# A helical minibinder against a cysteine proteinase inhibitor

The target was cysteine proteinase inhibitor 1, isoform X1, from *Arachis ipaensis*.

Target sequence: MCGGVGPYSMTDKYRQKLVKDMIQKSLRIYNRKNKVNFEFDKLVSVNAGAVAGLMFYITFNARSGDDAPQTFYSKVWKTFNGYIKVQFCVIGSWYISGCWYISGCWYISGCWYFSGLSCGI

Starting sequence of the 90-residue binder: QTAAEIVRSALDRVDGGRASLAQIKREFRRLRARYSGPARQQLAIDLSEAFIALYEELKSLPDSPETRRRIRKLEEVYDRFDEVFYKGSQ

Here is the predicted structure of the unmutated complex.
């Protein structure tokens, strides 16, 4: 179901820094778990929903060395009391066989409808 | 009136005894009702961010009984906002 999630405007330095920090934490966790060294390349989109704080849905590019950039999807919870908790961080090539929906919107591009085939169940 | 001003005013009035939590909840309900669709989603995002920012501001102050009391009041105000905007305070 799509609802309660919308674009997170990146118009001020506080938001820009927050999102950058969440991306860096997501990549640190991904890199450590997978024994790789991706570095942030470019932000693609940020959406957020108000749930016990804010839940962020971040699409970004990162690259390893001189390789072509790859797309990453990260779900990050900023709790009311200030903690940043990465729920998951995945590389785009990994989700082809699965379905990822953000709460309230499966069809909108910001919903991370990764397979297109869905989970359309 | 910005989301930060709304949240700070709510805290100050509750902390100062000039408003009850029930009154604050009614104000959030009224505020929510003024918007629909995407505009309501953005309002909820902006308010939640403002609550987090104010919480961080208060936590950055020297620890004192007064600061701890204000943080507790902010948590109570946040709970009223959450009940209104999220419905699913299940």
């Amino acid at each position: 179901m799509c609802g309660g999630v919308g674009p997170y405007s990146m118009t001020d330095k506080y938001r820009q820094k927050l999102v950058k920090d969440m991306i860096q934490k997501s990549l640190r966790i991904y890199n450590r778990k997978n024994k790789v060294n991706f570095e942030f390349d470019k932000l693609v989109s940020v959406n957020a929903g108000a749930v016990a704080g804010l839940m962020f849905y971040i699409t970004f590019n990162a690259r390893s060395g001189d390789d072509a950039p790859q797309t990453f999807y990260s779900k990050v919870w900023k709790t009311f009391n200030g903690y940043i908790k990465v729920q998951f961080c995945v590389i785009g090539s990994w989700y082809i066989s699965g379905c990822w929906y953000i709460s309230g919107c499966w069809y909108i591009s910001g919903c991370w409808y990764f397979s297109g085939l869905s989970c359309g169940i | 009136q910005t989301a930060a001003e709304i949240v700070r005013s709510a805290l100050d009035r509750v902390d100062g005894g000039r408003a009850s939590l029930a009154q604050i909840k009614r104000e959030f309900r009224r505020l929510r009702a003024r918007y629909s669709g995407p505009a309501r989603q953005q309002l909820a995002i902006d308010l939640s961010e403002a609550f987090i920012a104010l919480y961080e501001e208060l936590k950055s102050l020297p620890d004192s009984p007064e600061t701890r009391r204000r943080i507790r009041k902010l948590e109570e105000v946040y709970d009223r906002f959450d009940e209104v905007f999220y419905k699913g305070s299940q």

The site on the target comprised a glycine-rich loop (Gly3 to Tyr8), helical Tyr14 and Arg15, and two stretches of strand and loop (Ala48 to Leu54 and Lys78 to Gly82). The binder faced it with helices 3 and 4.

All structures and outcomes here are computed predictions, untested by experiment. Each mutant was made from and compared with the reference, the best design up to that point.

## I45E

The I45E mutant scored far below the starting design. Binder Ile45, in helix 3, had rested against target Gly6, Tyr8 and Ala48, and with glutamate no reliable complex emerged. Burying a carboxylate against this uncharged patch was probably too costly.

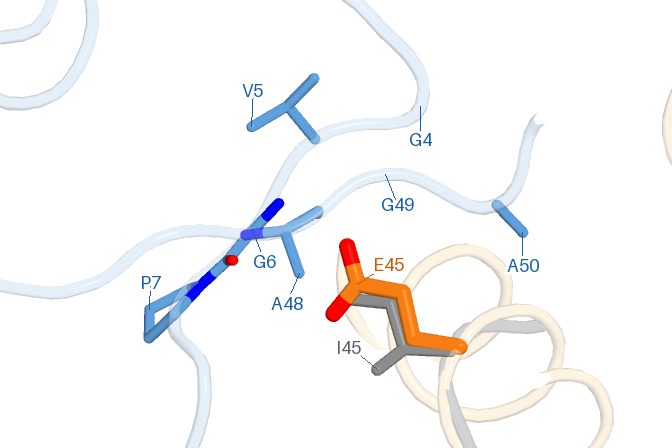
I45E laid onto the earlier pose, with the old side chain gray, the new one orange and target residues, including Gly6 and Ala48, blue. Only one of the repeated predictions is pictured each time, with dashes for its possible hydrogen bonds; the description keeps to bonds found in a majority of the models.

## Y55P and E56L

With Y55P and E56L, predicted binding was much weaker. Binder Tyr55 had contacted target Phe80 and Asn81, and binder Glu56 had paired with target Lys78. The mutant could not be placed with confidence. Proline may have disrupted helix 3, although the replacements were not tested separately.

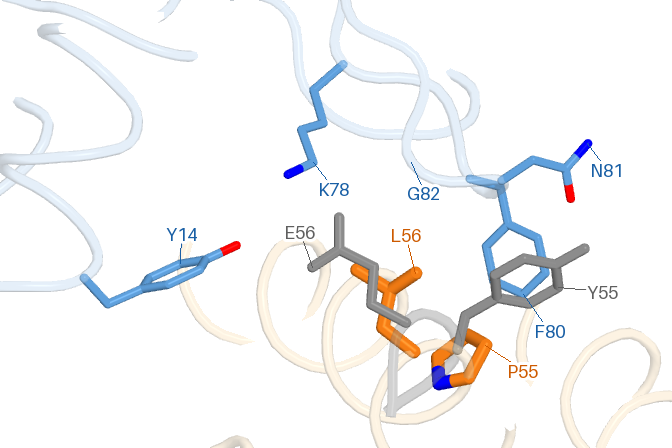
Y55P and E56L with target Lys78, Phe80 and Asn81.

## E56G and E75K

Together, E56G and E75K were predicted to be beneficial. Binder Gly56 gave up the salt bridge to target Lys78 and made no lasting contact, while binder Lys75 lay against target Phe80 as glutamate had. These contacts did not explain the gain, and neither replacement could be credited alone. Both entered the reference.

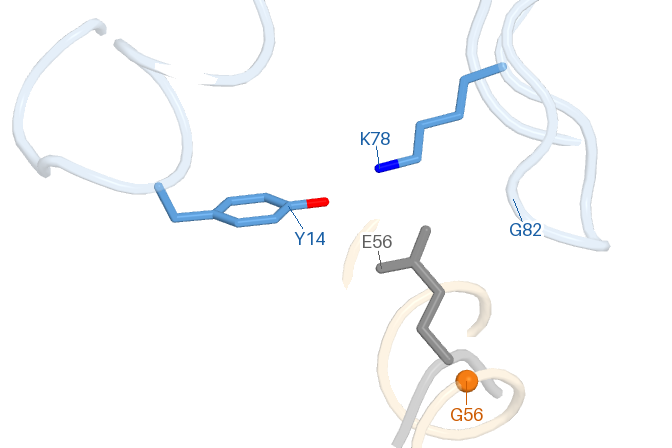
E56G with target Tyr14, Lys78 and Gly82.

## S48Y and E49I

The mutant carrying S48Y and E49I scored far below the reference. Binder Ser48 had hydrogen-bonded to the backbone of target Gly53, while binder Glu49 had formed a hydrogen bond with target Tyr8 and a salt bridge with Arg15. No dependable pose remained. Crowding by tyrosine, loss of the carboxylate, or both could have been responsible.

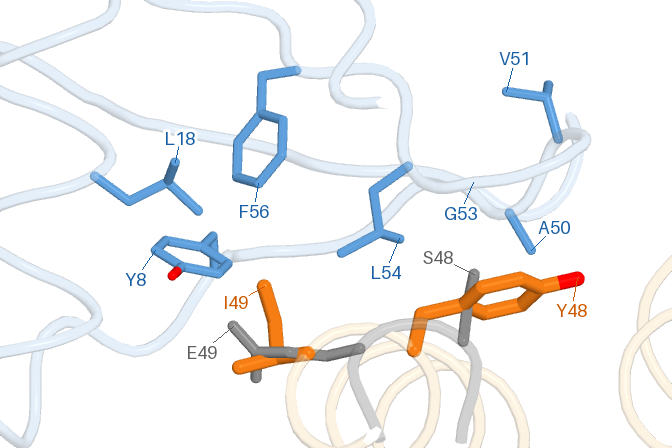
S48Y and E49I with target Tyr8, Ala50, Gly53 and Leu54.

## I52T

I52T was predicted to be strongly deleterious. Binder Ile52 had nestled among target Gly53, Leu54, Lys78 and Phe80, a surface that threonine only grazed. Binder Glu49 also lost contact with target Leu54. The smaller, more polar side chain apparently left the space underfilled.

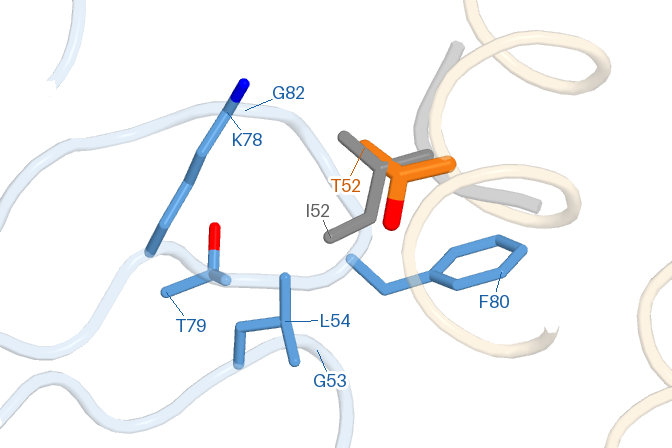
I52T with target Gly53, Leu54, Lys78 and Phe80.

## Q42R and E49D

Combining Q42R with E49D made predicted binding much weaker. Binder Gln42 had hydrogen-bonded to the backbone of target Pro7, and binder Glu49 had engaged target Tyr8 and Arg15. The mutant's placement was too uncertain to distinguish the effects of an added positive charge and a shortened acid.

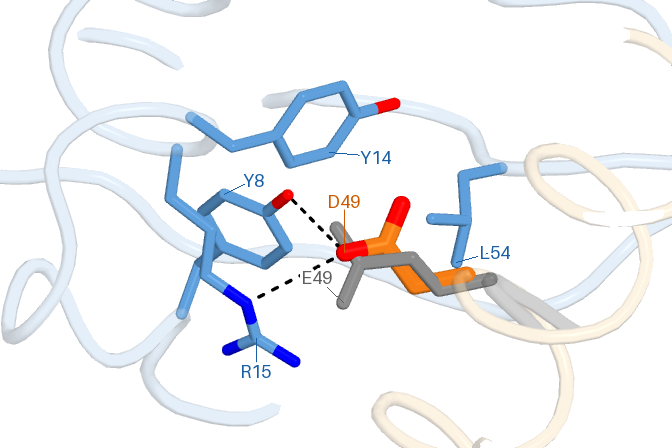
E49D with target Tyr8, Tyr14, Arg15 and Leu54.

## I45V

The modelled interface improved with I45V, which was carried forward. Valine kept isoleucine's contact with target Tyr8 but exchanged Gly6 and Ala48 for Gly49 and Leu54. Binder Gln41 gained hydrogen bonds to the backbone of target Gly4 and Ala48, plus contact with Val5. A slightly smaller nonpolar side chain may have let helix 3 settle more snugly.

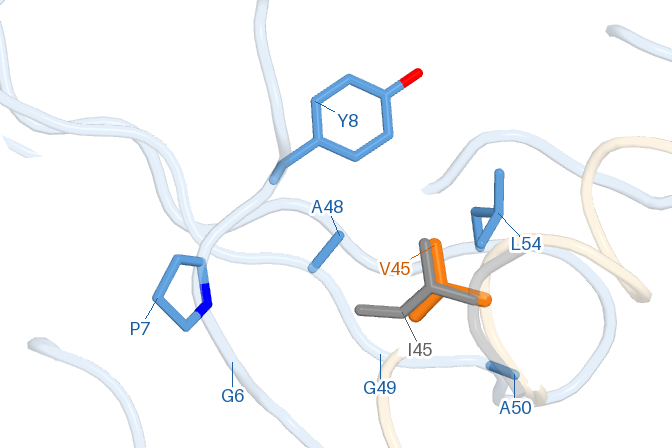
I45V with target Gly6, Tyr8, Ala48, Gly49 and Leu54.

## Q42F

The Q42F mutant scored below the new reference. Binder Gln42 had donated a hydrogen bond to the backbone of target Pro7, whereas phenylalanine merely brushed that residue. The ring seemed to offer too little packing to repay the lost bond.

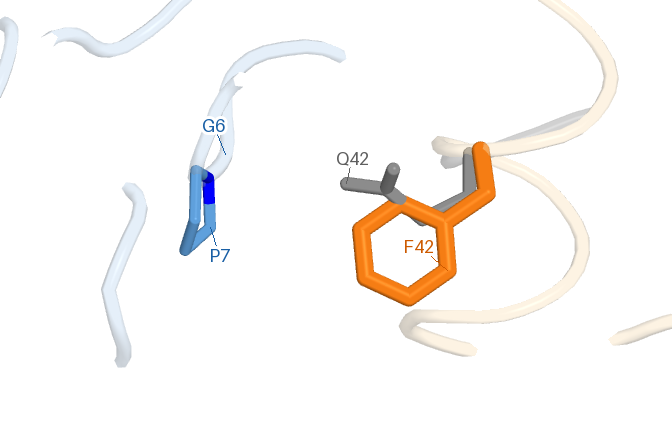
Q42F with target Gly6 and Pro7.

## Y55L

Y55L was predicted to be neutral and was not retained. Like tyrosine, leucine lay against target Phe80 and Asn81, suggesting that an aromatic ring was dispensable here. Binder Lys59 gained a hydrogen bond to target Asn81, while binder Leu74 lost touch with target Phe80.

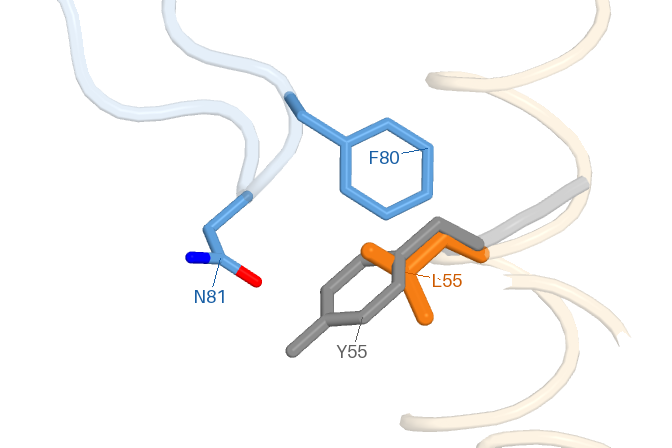
Y55L with target Phe80 and Asn81.

## I52S

With I52S, the modelled interface deteriorated sharply. Serine hydrogen-bonded to the backbone of target Phe80 but surrendered isoleucine's packing, and binder Gln41, Val45 and Glu49 also lost contacts. The polar bond appeared a poor substitute for nonpolar bulk that helped seat the helix.

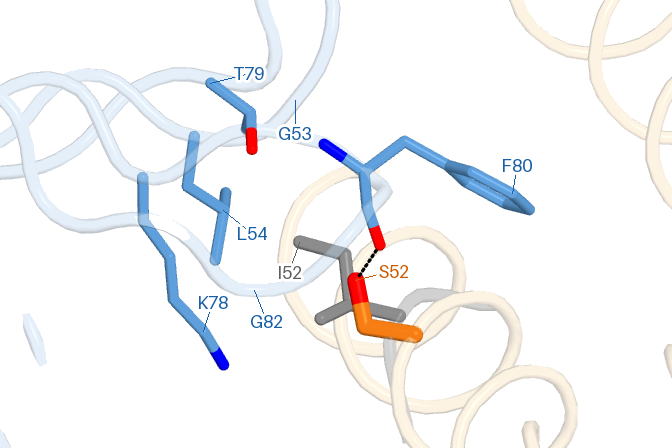
I52S with target Gly53, Leu54, Lys78 and Phe80.

## V45K

Predicted binding was far weaker for V45K. Binder Val45 had fitted against target Tyr8, Gly49 and Leu54, and lysine left no trustworthy binding mode. Taken with I45E, this suggested that the patch accommodated neither charge.

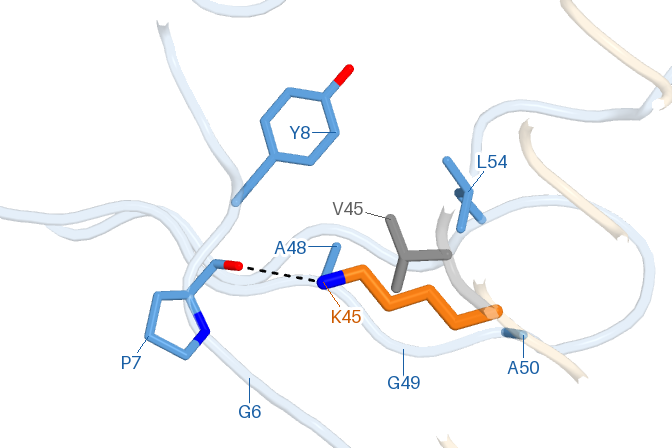
V45K with target Tyr8, Gly49 and Leu54.

## Q41N

The Q41N mutant scored about level with the reference, which was kept. Asparagine preserved the hydrogen bond to the backbone of target Ala48 and bonded to that of Val5 instead of Gly4. Binder Gln42 lost its bond to target Pro7. Either amide seemed able to find backbone partners along this loop.

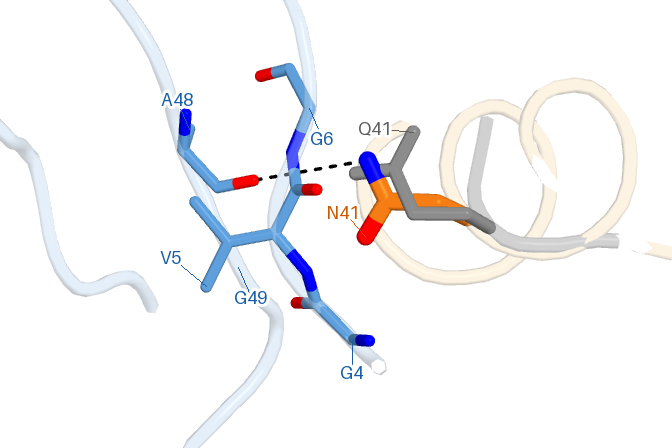
Q41N with target Gly4, Val5 and Ala48.

## V45F

V45F was predicted to be highly deleterious. Phenylalanine touched target Gly6, Tyr8 and Ala48, abandoning valine's contacts with Gly49 and Leu54. Binder Gln41 lost its packing against target Gly4 and Val5 and its bond to Ala48. Though nonpolar, the ring was probably large enough to push the helix away.

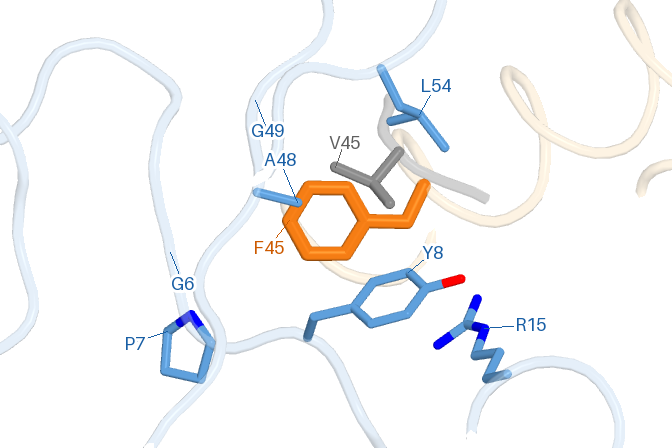
V45F with target Gly6, Tyr8, Ala48 and Leu54.

## E49D

On its own, E49D scored far below the reference. Aspartate retained the hydrogen bond to target Tyr8 and the salt bridge to Arg15, but lost packing against Tyr14 and Arg15. Binder Gln41 and Gln42 lost their bonds to target Gly4 and Pro7, respectively. Reaching the same partners with a shorter side chain may have shifted the helix.

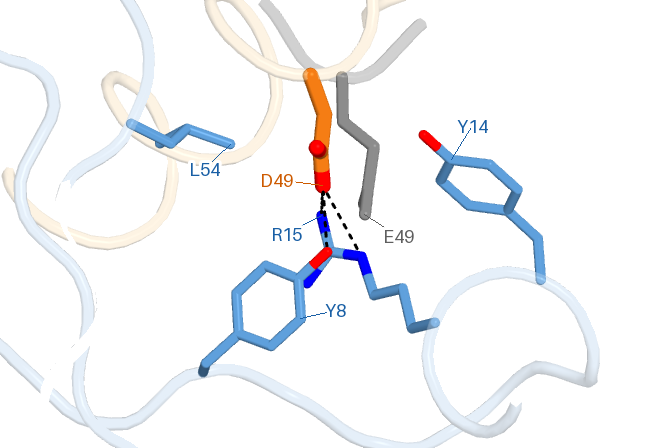
E49D with target Tyr8, Tyr14, Arg15 and Leu54.

## E49D and L74I

The modelled interface deteriorated greatly with E49D and L74I. Binder Asp49 again kept its polar partners, but of glutamate's packing only that with target Leu54 survived. Binder Ile74 scarcely reached target Phe80, against which leucine had rested. Since E49D alone had caused a large drop, the effect of L74I remained unclear.

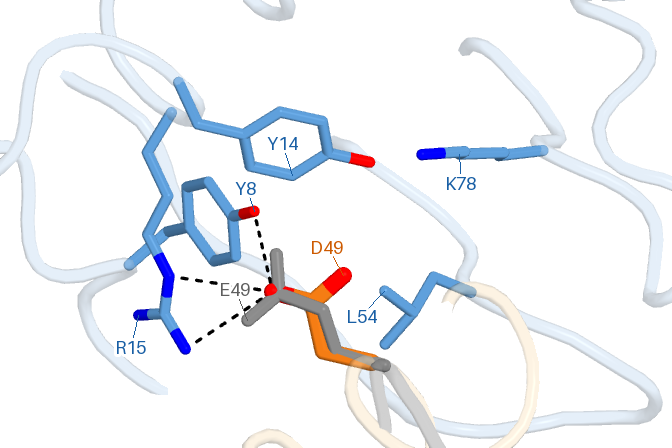
E49D with target Tyr8, Tyr14, Arg15, Leu54 and Lys78.

## S48M and I52Q

S48M with I52Q gave much weaker predicted binding. Binder Met48 touched target Ala50, Gly53 and Leu54 without serine's hydrogen bond. Binder Gln52 kept part of isoleucine's packing and bonded to the backbone of target Lys78 and Thr79. Binder Leu74 and Lys75 parted from target Phe80, and binder Tyr78 lost its bond to target Gly53. Either longer side chain might have displaced helix 4.

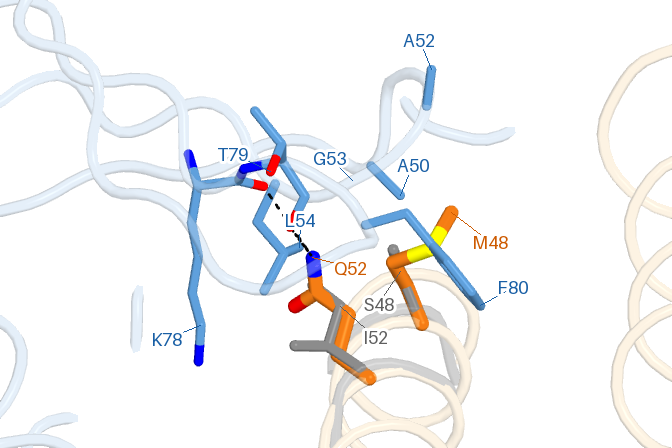
S48M and I52Q with target Gly53, Leu54, Lys78, Thr79 and Phe80.

## Y86A

The Y86A mutant scored above the reference and succeeded it. Binder Tyr86, in helix 4, had leaned on target Val51, whereas alanine only skimmed Ala50. Binder Gln41 also lost its hydrogen bond to target Gly4. The contacts offered no clear reason for the improvement.

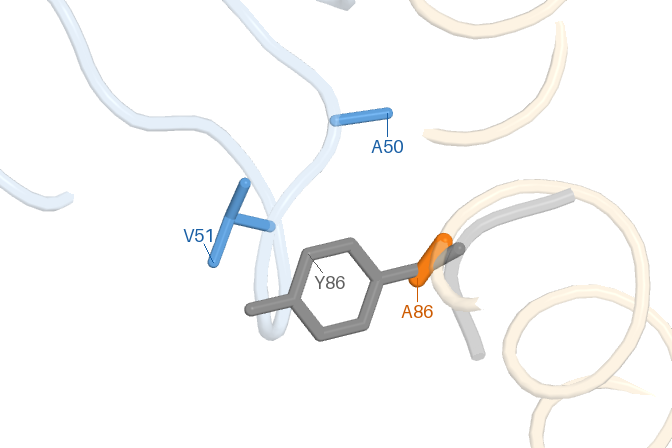
Y86A with target Ala50 and Val51.

## I52E and K75E

The pair I52E and K75E was predicted to be deleterious. Binder Glu52 formed a salt bridge with target Lys78 but lost isoleucine's contacts with Gly53, Leu54 and Phe80. Binder Glu75 hardly met target Phe80, where lysine had packed. The ion pair may have partly offset the lost packing, but the individual effects were unresolved.

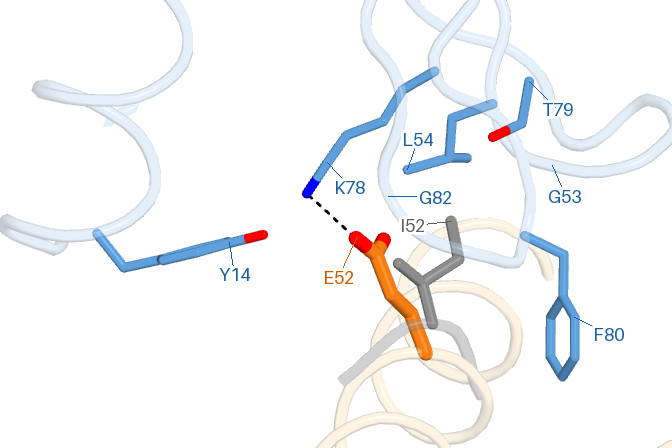
I52E with target Gly53, Leu54, Lys78 and Phe80.

## The resulting design

The best design carried I45V, E56G, E75K and Y86A. It scored far above the start, and its interface was modelled with confidence.

Final sequence: QTAAEIVRSALDRVDGGRASLAQIKREFRRLRARYSGPARQQLAVDLSEAFIALYGELKSLPDSPETRRRIRKLKEVYDRFDEVFAKGSQ

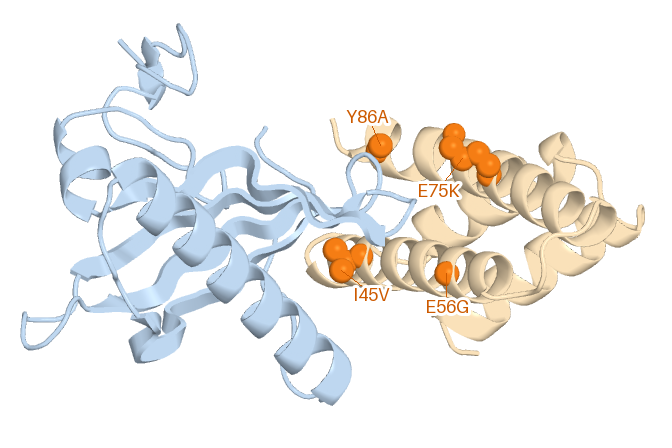
The whole final complex, with the target pale blue, the binder pale orange and side chains differing from the start as orange spheres.

## What the predictions favored

Binder helix 3 carried most of the interface. The predictions favored a compact nonpolar residue at position 45, valine over isoleucine, against target Tyr8 and Leu54. At position 52 they favored isoleucine, between target Leu54 and Phe80. Position 49 called for the full length of glutamate to engage target Tyr8, Tyr14 and Arg15.

Around this core, polar binder side chains met the target backbone: either amide at 41, glutamine at 42 and serine at 48, although the last was never varied alone. Binder Asp46, which paired with target Arg15, was not varied at all. Target Phe80 was surrounded by binder Leu74, Lys75, Tyr78 and position 55, where tyrosine or leucine served. Alanine was preferred to tyrosine at 86, and Gly56 and Lys75 were supported only as a pair.

The predictions disfavored charge or aromatic bulk at binder position 45, small polar residues at 52, a shortened acid at 49 and phenylalanine at 42. Double mutants also cautioned, less directly, against large residues at 48, glutamine or glutamate at 52, and proline within helix 3.